Biochemist: The target is the DNA-binding domain of a bacterial methylated-DNA-[protein]-cysteine S-methyltransferase family protein: MLSFKERVYTIVSSIPRGEILTYKQVARLAGGPRAYRAVGNILHRHTVATLPCHRVIRSDGSIGGYQWGKQKKKRLLLKEGVKV

The starting binder is an antibody Fv: VH: EVQLLESGGGLVQPGGSLRLSCAASGFTFDVPIMSWVRQAPGKGLEWVSSIIVGVGLTYYADSVKGRFTISRDNSKNTLYLQMNSLRAEDTAVYYCARPYSSDVDYLHALDVWGQGTTVTVSS VL: QAVLTQPASLSASPGASASLTCTLRSGISVGRKNIYWYQQKPGSPPQYLLRYFSDSNKQQGSGVPSRFSGSKDASANAGILLISGLQSEDEADYYCMIAHFEEYVFGGGTKLTVL

This is the structural model for those sequences.
């Protein structure tokens, strides 16, 4: 059984280009449905350069934080065809 | 060339159990996601279950939760579906399916399908 | 309400085009989903045709003729499979699919008859 952090990385890695999930959705899929703040912390602090953390947004549709700034997150989402 | 072959289908009474197998062959290595999809006679396709290989995360359709268990034996490159408490509505051809490529942007295209194995649940 | 809705049947003439729709239920925007398409002939497993998200983000299945293409109708909240230059061999059942919350959801399928 892998850790919650490893499950979060796996779920986020499976989000197709052009699609998004919310922090709550990632938490639920990783087996910790109430741990969505922990998902945010995990993704903010991650060290995996290829992890598509920009594809995870807040439940209200706002883009939320990003390790390299909200403007870069917005540009990546727009490049993938996601309007935020 | 990757091929999938399902086995383990048959006739079973309601409440019974069956274990389906899906053996992979060819030159392809592990893929990150493998799935079971079923089709009742004269009906459409219905997703049953998926497993994310490596991490062991499993997902199930509501219609089978608590009764079916998806698993994989990495040493045998074989996917399983343990089906318990079988009902008449579980009667279907069961396919295993997977993406052709481990490319992360294409993980959900079910590009490789087996020929199916038939499960009949009848008194 | 079904997550994906497809018409049960569609008929078209050889050489014409068929436009198969896959409508997503309210609450799921077609603009935010990859739409996967499959063809199934009697007695055979389904075969993957293509995936469409946008003109710059799409994939044709291996060996699938270019006369099969995907698009979207945002006003109808629908994915579209276009088959041009219809041939008798295109007579089959066609299913759409999305990946939704790590579940795969299929439409009910459309039987295409080529007359």

How does it sit?

Structural biologist: The structures and outcomes are all computed, with no experiment behind them. Numbering is sequential along each chain; H: and L: mark the heavy and light chains, and unprefixed residues are the target's. H:Val55 and H:Leu57 lie against the helix carrying Arg7, Thr10 and Ile11. CDR-H3 meets Ser14, Pro16 and Arg17, while the light chain reaches Arg17, Gly18, Glu19 and Leu29.

Biochemist: H:His108 in CDR-H3 hydrogen-bonds to the Ser14 backbone and rests on Pro16. Could H:H108M give a tighter predicted hold?

Structural biologist: No, the modelled hold stays similar, so the parent sequence, our running best, stands. Methionine lies against both residues, suggesting the hydrogen bond is dispensable. Elsewhere, L:Phe101 gains Leu21 and L:Lys33 loses its salt bridge to Glu19.

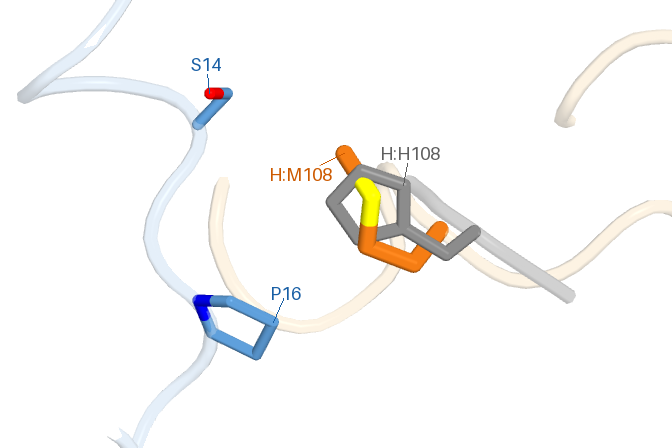
H:H108M beside Ser14 and Pro16, with the old side chain gray, the new one orange and target residues blue. Each close-up shows one of several predicted models, with close polar atoms joined by dashes; the description keeps to bonds found in a majority of the models.

Biochemist: H:Leu57 in CDR-H2 contacts Arg7 and Ile11, and L:Phe53 in CDR-L2 covers Gly18 and Gly81. After H:L57E with L:F53Y, how well should this mutant bind?

Structural biologist: Far less well, by prediction. No reliable pose emerges, and this pair alone cannot tell us which change is responsible.

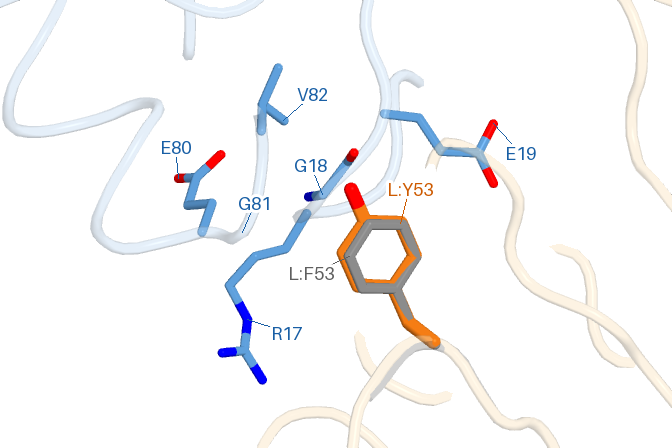
L:F53Y laid onto the parent pose, with Arg17, Gly18, Glu19 and Gly81.

Biochemist: Any predicted penalty from H:L57E alone, at that contact with Arg7 and Ile11?

Structural biologist: Yes, a large one, again without a dependable pose. This change is enough by itself, probably because a carboxylate is costly to bury against Ile11.

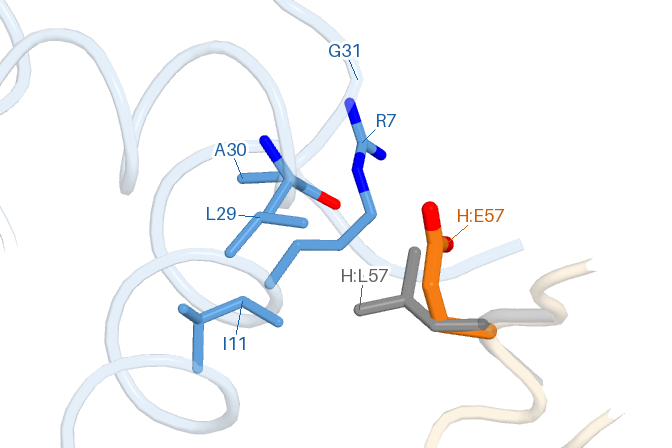
H:L57E laid onto the parent pose, with Arg7, Ile11 and Leu29.

Biochemist: H:Asp105 in CDR-H3 forms salt bridges with Arg17 and Arg55. How does H:D105E alter predicted affinity?

Structural biologist: It probably lowers it, and the placement becomes uncertain. The charge is conserved, so the extra methylene may be hard to fit.

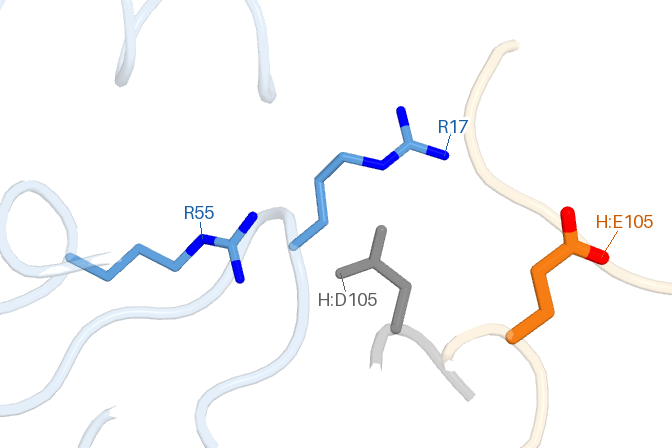
H:D105E laid onto the parent pose, with Arg17 and Arg55.

Biochemist: H:Val104 in CDR-H3 grazes Ser13, and L:Glu102 in CDR-L3 leans on Leu29. Could H:V104P with L:E102L tighten the modelled hold?

Structural biologist: Yes, a much tighter hold is predicted, and this becomes the parent sequence. Neither new residue touches the target consistently, so their contacts don't explain it. Proline may stiffen its loop, and leucine removes a charge near a hydrophobic patch, but the credit can't be divided.

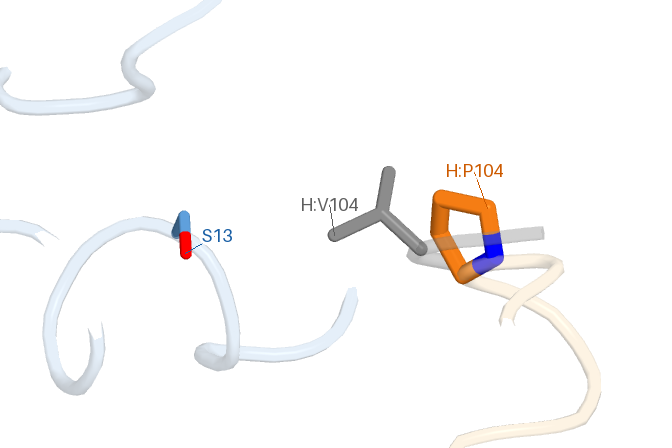
H:V104P beside Ser13.

Biochemist: L:Asn57 in CDR-L2 lies against Arg17, hydrogen-bonding to its backbone and side chain. After L:N57D, what binding is expected?

Structural biologist: Probably far weaker than before. Aspartate makes a salt bridge with Arg17, but both hydrogen bonds go and the pose shifts. L:Phe101 leaves Ile11, Ser14 and Leu29, though L:Leu102 gains Ile11. The amide may help keep the binder aligned.

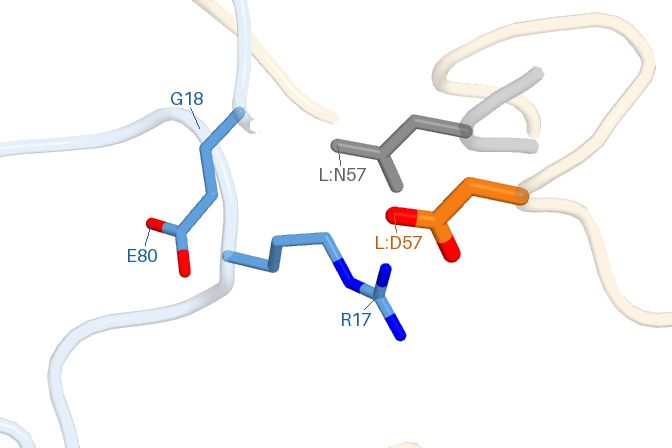
L:N57D with Arg17, Gly18 and Glu80.

Biochemist: H:Gly56 in CDR-H2 just brushes Met1. Any computed penalty from H:G56L?

Structural biologist: None, and no bonus either, so it isn't kept. Leucine finds no lasting partner and may face solvent. Thr10 passes from H:Val55 to H:Leu57, and L:His100 picks up Gln25 and Arg28.

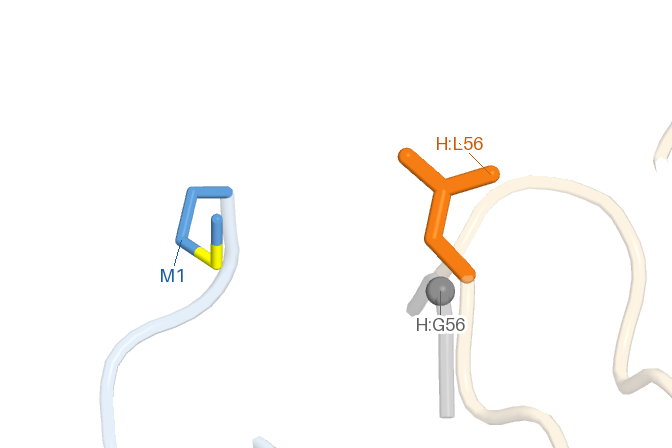
H:G56L beside Met1.

Biochemist: L:Arg32 in CDR-L1 skims Gly18, Glu19, Ile20 and Lys83. What does L:R32Y do to predicted affinity?

Structural biologist: It probably leaves it unchanged, and arginine stays. Tyrosine rests on Val82 and hydrogen-bonds to the Lys83 backbone, contacts that seem too peripheral to matter.

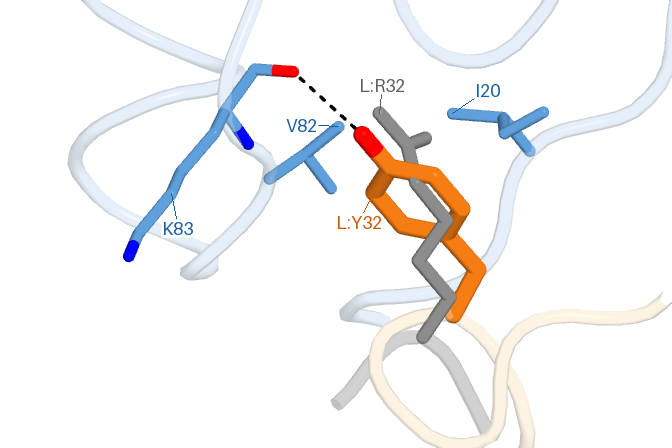
L:R32Y with Ile20, Val82 and Lys83.

Biochemist: H:Tyr59 in CDR-H2 contacts Leu29 and hydrogen-bonds to its backbone, while L:Lys33 in CDR-L1 now only grazes Glu19. Could H:Y59L with L:K33H tighten the predicted hold?

Structural biologist: No, it stays similar, and neither is kept. Both new residues touch those partners lightly. L:Phe101 trades Ile11, Ser14 and Leu29 for Gln25, while H:Leu57 gains Thr10 and L:Leu102 gains Ile11, perhaps balancing the losses.

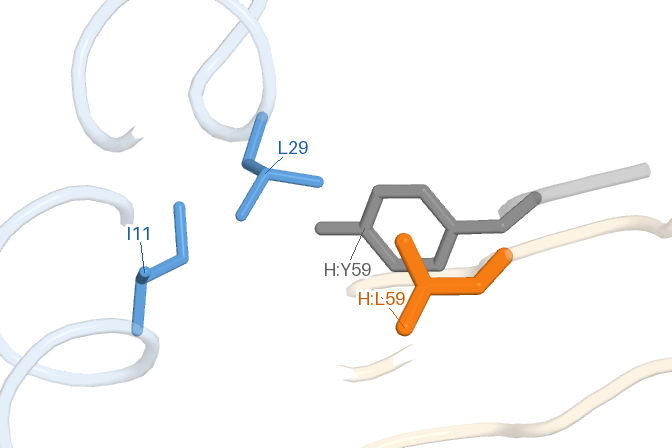
H:Y59L with Ile11 and Leu29.

Biochemist: H:Gly54 in CDR-H2 scarcely reaches Leu2. After H:G54N, how well should the mutant bind?

Structural biologist: Better than before, by prediction, so the change joins the parent sequence. Asparagine also only brushes Leu2, while L:His100 gains Gln25. The local contacts don't explain the gain.

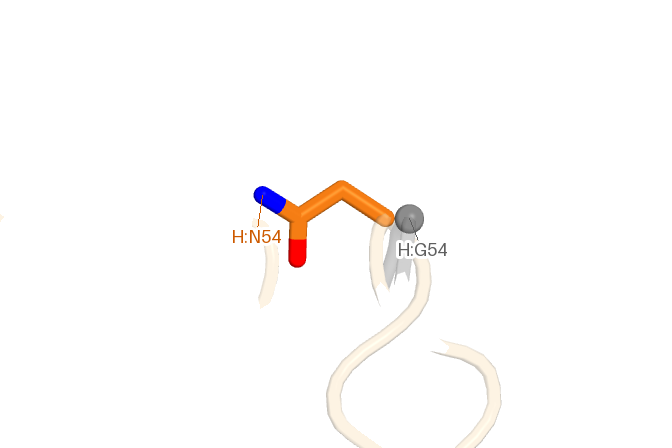
H:G54N, with no target residue close enough to be drawn.

Biochemist: H:Asp105 now pairs with Arg17 alone. Any predicted penalty from H:D105N?

Structural biologist: None, nor a bonus, and aspartate stays. Asparagine gives up the salt bridge and hardly touches Arg17. Taken with the glutamate mutant, this suggests length matters more than charge here.

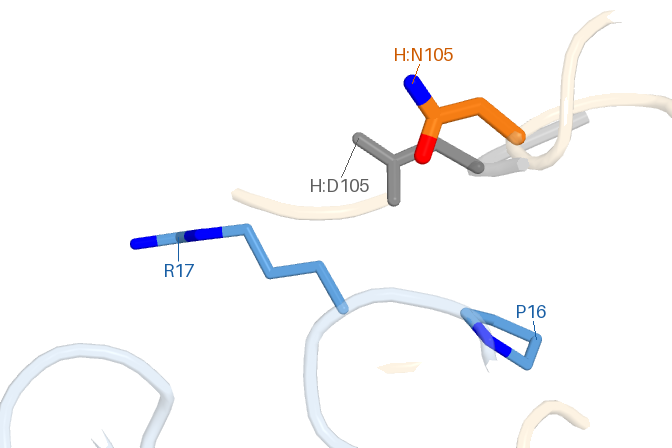
H:D105N with Pro16 and Arg17.

Biochemist: L:His100 in CDR-L3 sits against Gln25 and Leu29. How does L:H100Y affect computed affinity?

Structural biologist: It probably leaves it unchanged, so histidine remains. Tyrosine only skims Leu21, Gln25 and Leu29, and H:His108 loses its bond to Ser14. L:Glu103 reaches Leu29, which may compensate.

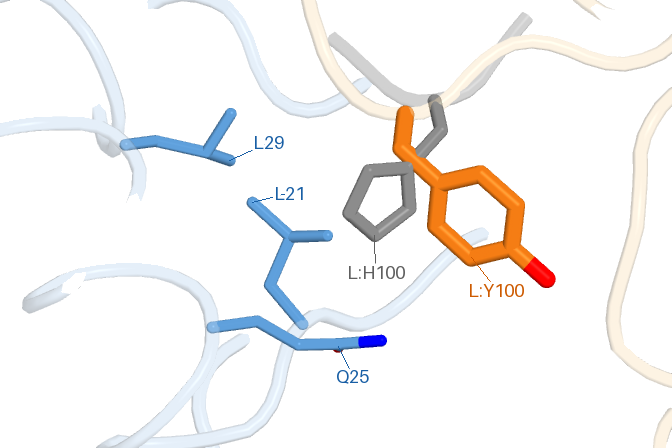
L:H100Y with Leu21, Gln25 and Leu29.

Biochemist: L:Asn34 in CDR-L1 hydrogen-bonds to Glu19 through its own backbone and side chain. Could L:N34S give a tighter modelled hold?

Structural biologist: No, a looser one is predicted. Serine touches Glu19 and keeps a hydrogen bond, but the backbone bond goes. H:His108 also loses its Ser14 bond and L:His100 leaves Gln25, apparently with too little in return.

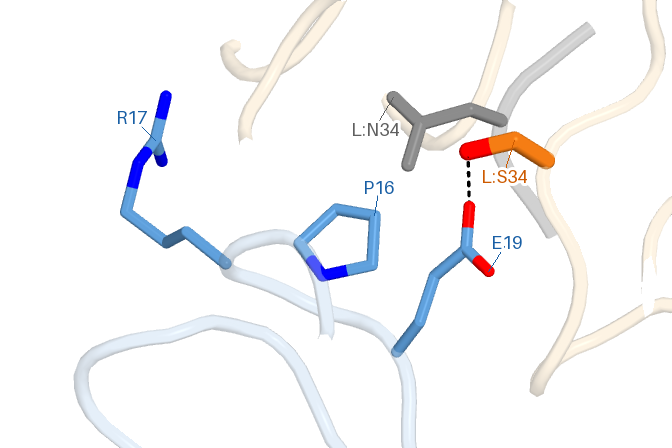
L:N34S with Pro16, Arg17 and Glu19.

Biochemist: After L:N34D, replacing that same partner of Glu19, what binding is expected?

Structural biologist: Probably better than before, and this becomes the parent sequence. Aspartate leaves Glu19 for a salt bridge with Arg17, and the pose shifts. H:Asn54 settles on Leu2, H:Val55 moves from Leu2 to Ile11, and H:Leu57 from Arg7 to Leu29, while H:Tyr59 loses its Leu29 hydrogen bond. The charge pair and repacking plausibly outweigh the lost bonds.

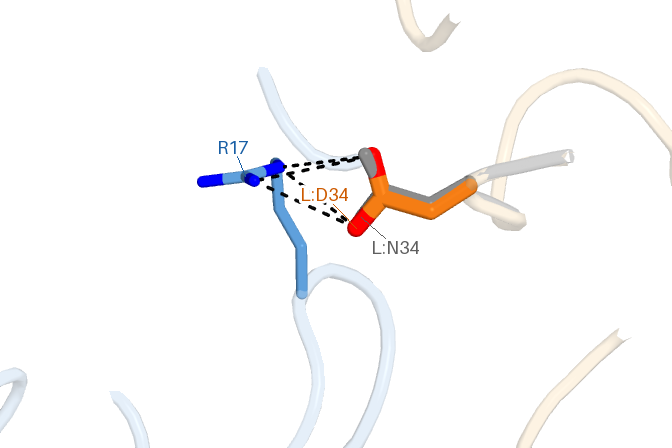
L:N34D beside Arg17, with the old binder laid onto the new pose.

Biochemist: Framework residue L:Arg51 sits near the like-charged Arg17. L:Phe101 in CDR-L3 nestles among Ser14, Ile15, Leu21 and Leu29, its backbone bonded to Glu19. Any predicted penalty from L:R51P with L:F101L?

Structural biologist: Yes, a penalty. Proline makes no stable target contact, leucine keeps only Glu19, and L:Asp34 loses its packing against Arg17. Losing the ring or distorting the framework could outweigh any relief from repulsion, but neither change is isolated.

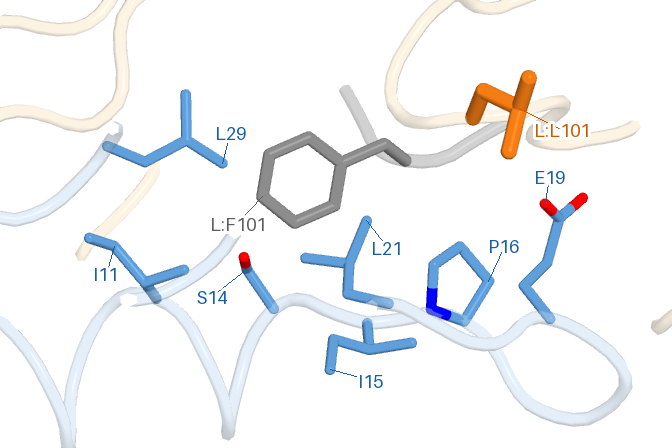
L:F101L with Ser14, Ile15, Glu19, Leu21 and Leu29.

Biochemist: In the parent sequence, H:His108 still meets Pro16 and the Ser14 backbone. How does H:H108D alter predicted affinity?

Structural biologist: It probably lowers it sharply, with no trustworthy pose. Since methionine is tolerated, the likely trouble is a short, charged side chain where packing is needed.

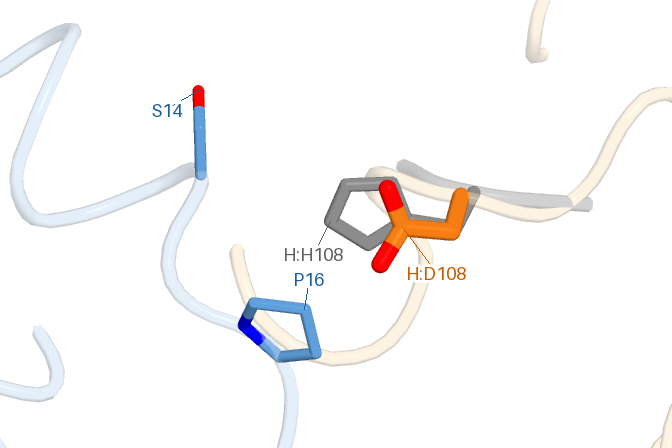
H:H108D laid onto the parent pose, with Ser14 and Pro16.

Biochemist: H:Pro104 now rests on Ser13, Thr50 and Pro52. Could H:P104I tighten the computed hold?

Structural biologist: No, it is predicted to loosen. Isoleucine keeps Ser13 and Pro52 but misses Thr50, and H:Leu107 comes off Ser14. Proline's ring may shape CDR-H3 to fit this surface.

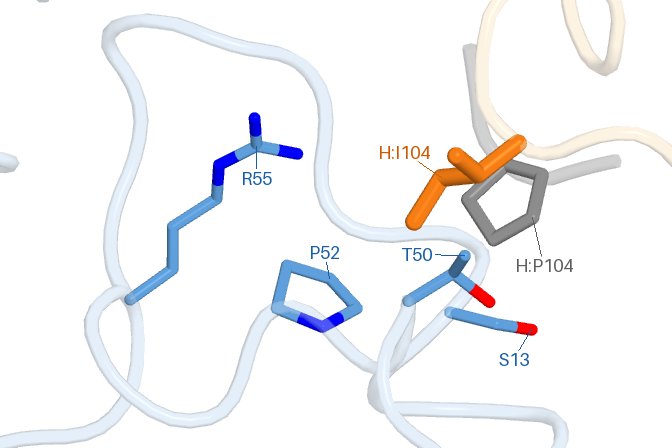
H:P104I with Ser13, Thr50, Pro52 and Arg55.

Biochemist: H:Ile33 in CDR-H1 lightly touches Ser14. After H:I33Q, how well should the mutant bind?

Structural biologist: About as well, by prediction, so isoleucine stays. Glutamine hydrogen-bonds to Ser14 and H:Leu107 gains Ser13, but L:Phe101 loses Leu29. The new bond may only repay the cost of shedding water.

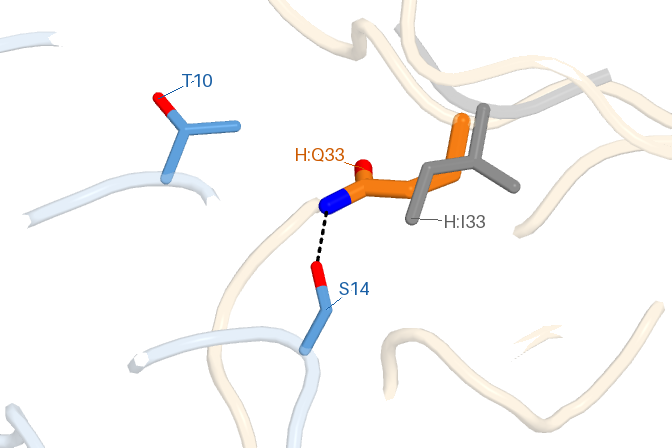
H:I33Q with Thr10 and Ser14.

Biochemist: Which sequence ranks best overall?

Structural biologist: The one carrying H:G54N, H:V104P, L:N34D and L:E102L, which has a confidently modelled interface and is predicted to bind far better than the start: VH: EVQLLESGGGLVQPGGSLRLSCAASGFTFDVPIMSWVRQAPGKGLEWVSSIIVNVGLTYYADSVKGRFTISRDNSKNTLYLQMNSLRAEDTAVYYCARPYSSDPDYLHALDVWGQGTTVTVSS VL: QAVLTQPASLSASPGASASLTCTLRSGISVGRKDIYWYQQKPGSPPQYLLRYFSDSNKQQGSGVPSRFSGSKDASANAGILLISGLQSEDEADYYCMIAHFLEYVFGGGTKLTVL

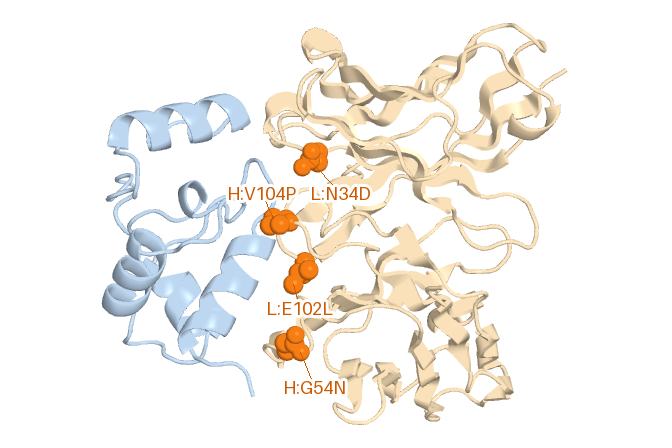
The whole final complex, target pale blue and binder pale orange, with side chains that differ from the start as orange spheres.

Biochemist: What does this target want from a binder?

Structural biologist: The predictions favor hydrophobic cover for its helices: H:Val55 and H:Leu57 on Ile11, and H:Leu57 and L:Phe101 on Leu29. In CDR-H3 they favor proline at H:104, a short aspartate or asparagine at H:105, and a side chain at H:108 that can lie against Pro16, such as histidine or methionine. Around Arg17 they prefer an acid at L:34 but an amide at L:57, so a salt bridge's value depends on where it sits. Asparagine outranks glycine at H:54, while leucine at L:102 has support only alongside the proline.

They argue against acids at H:57, H:108 and L:57, glutamate at H:105, serine at L:34, isoleucine at H:104, and L:R51P combined with L:F101L. Extra contacts from L:32 or H:33 bring no predicted gain.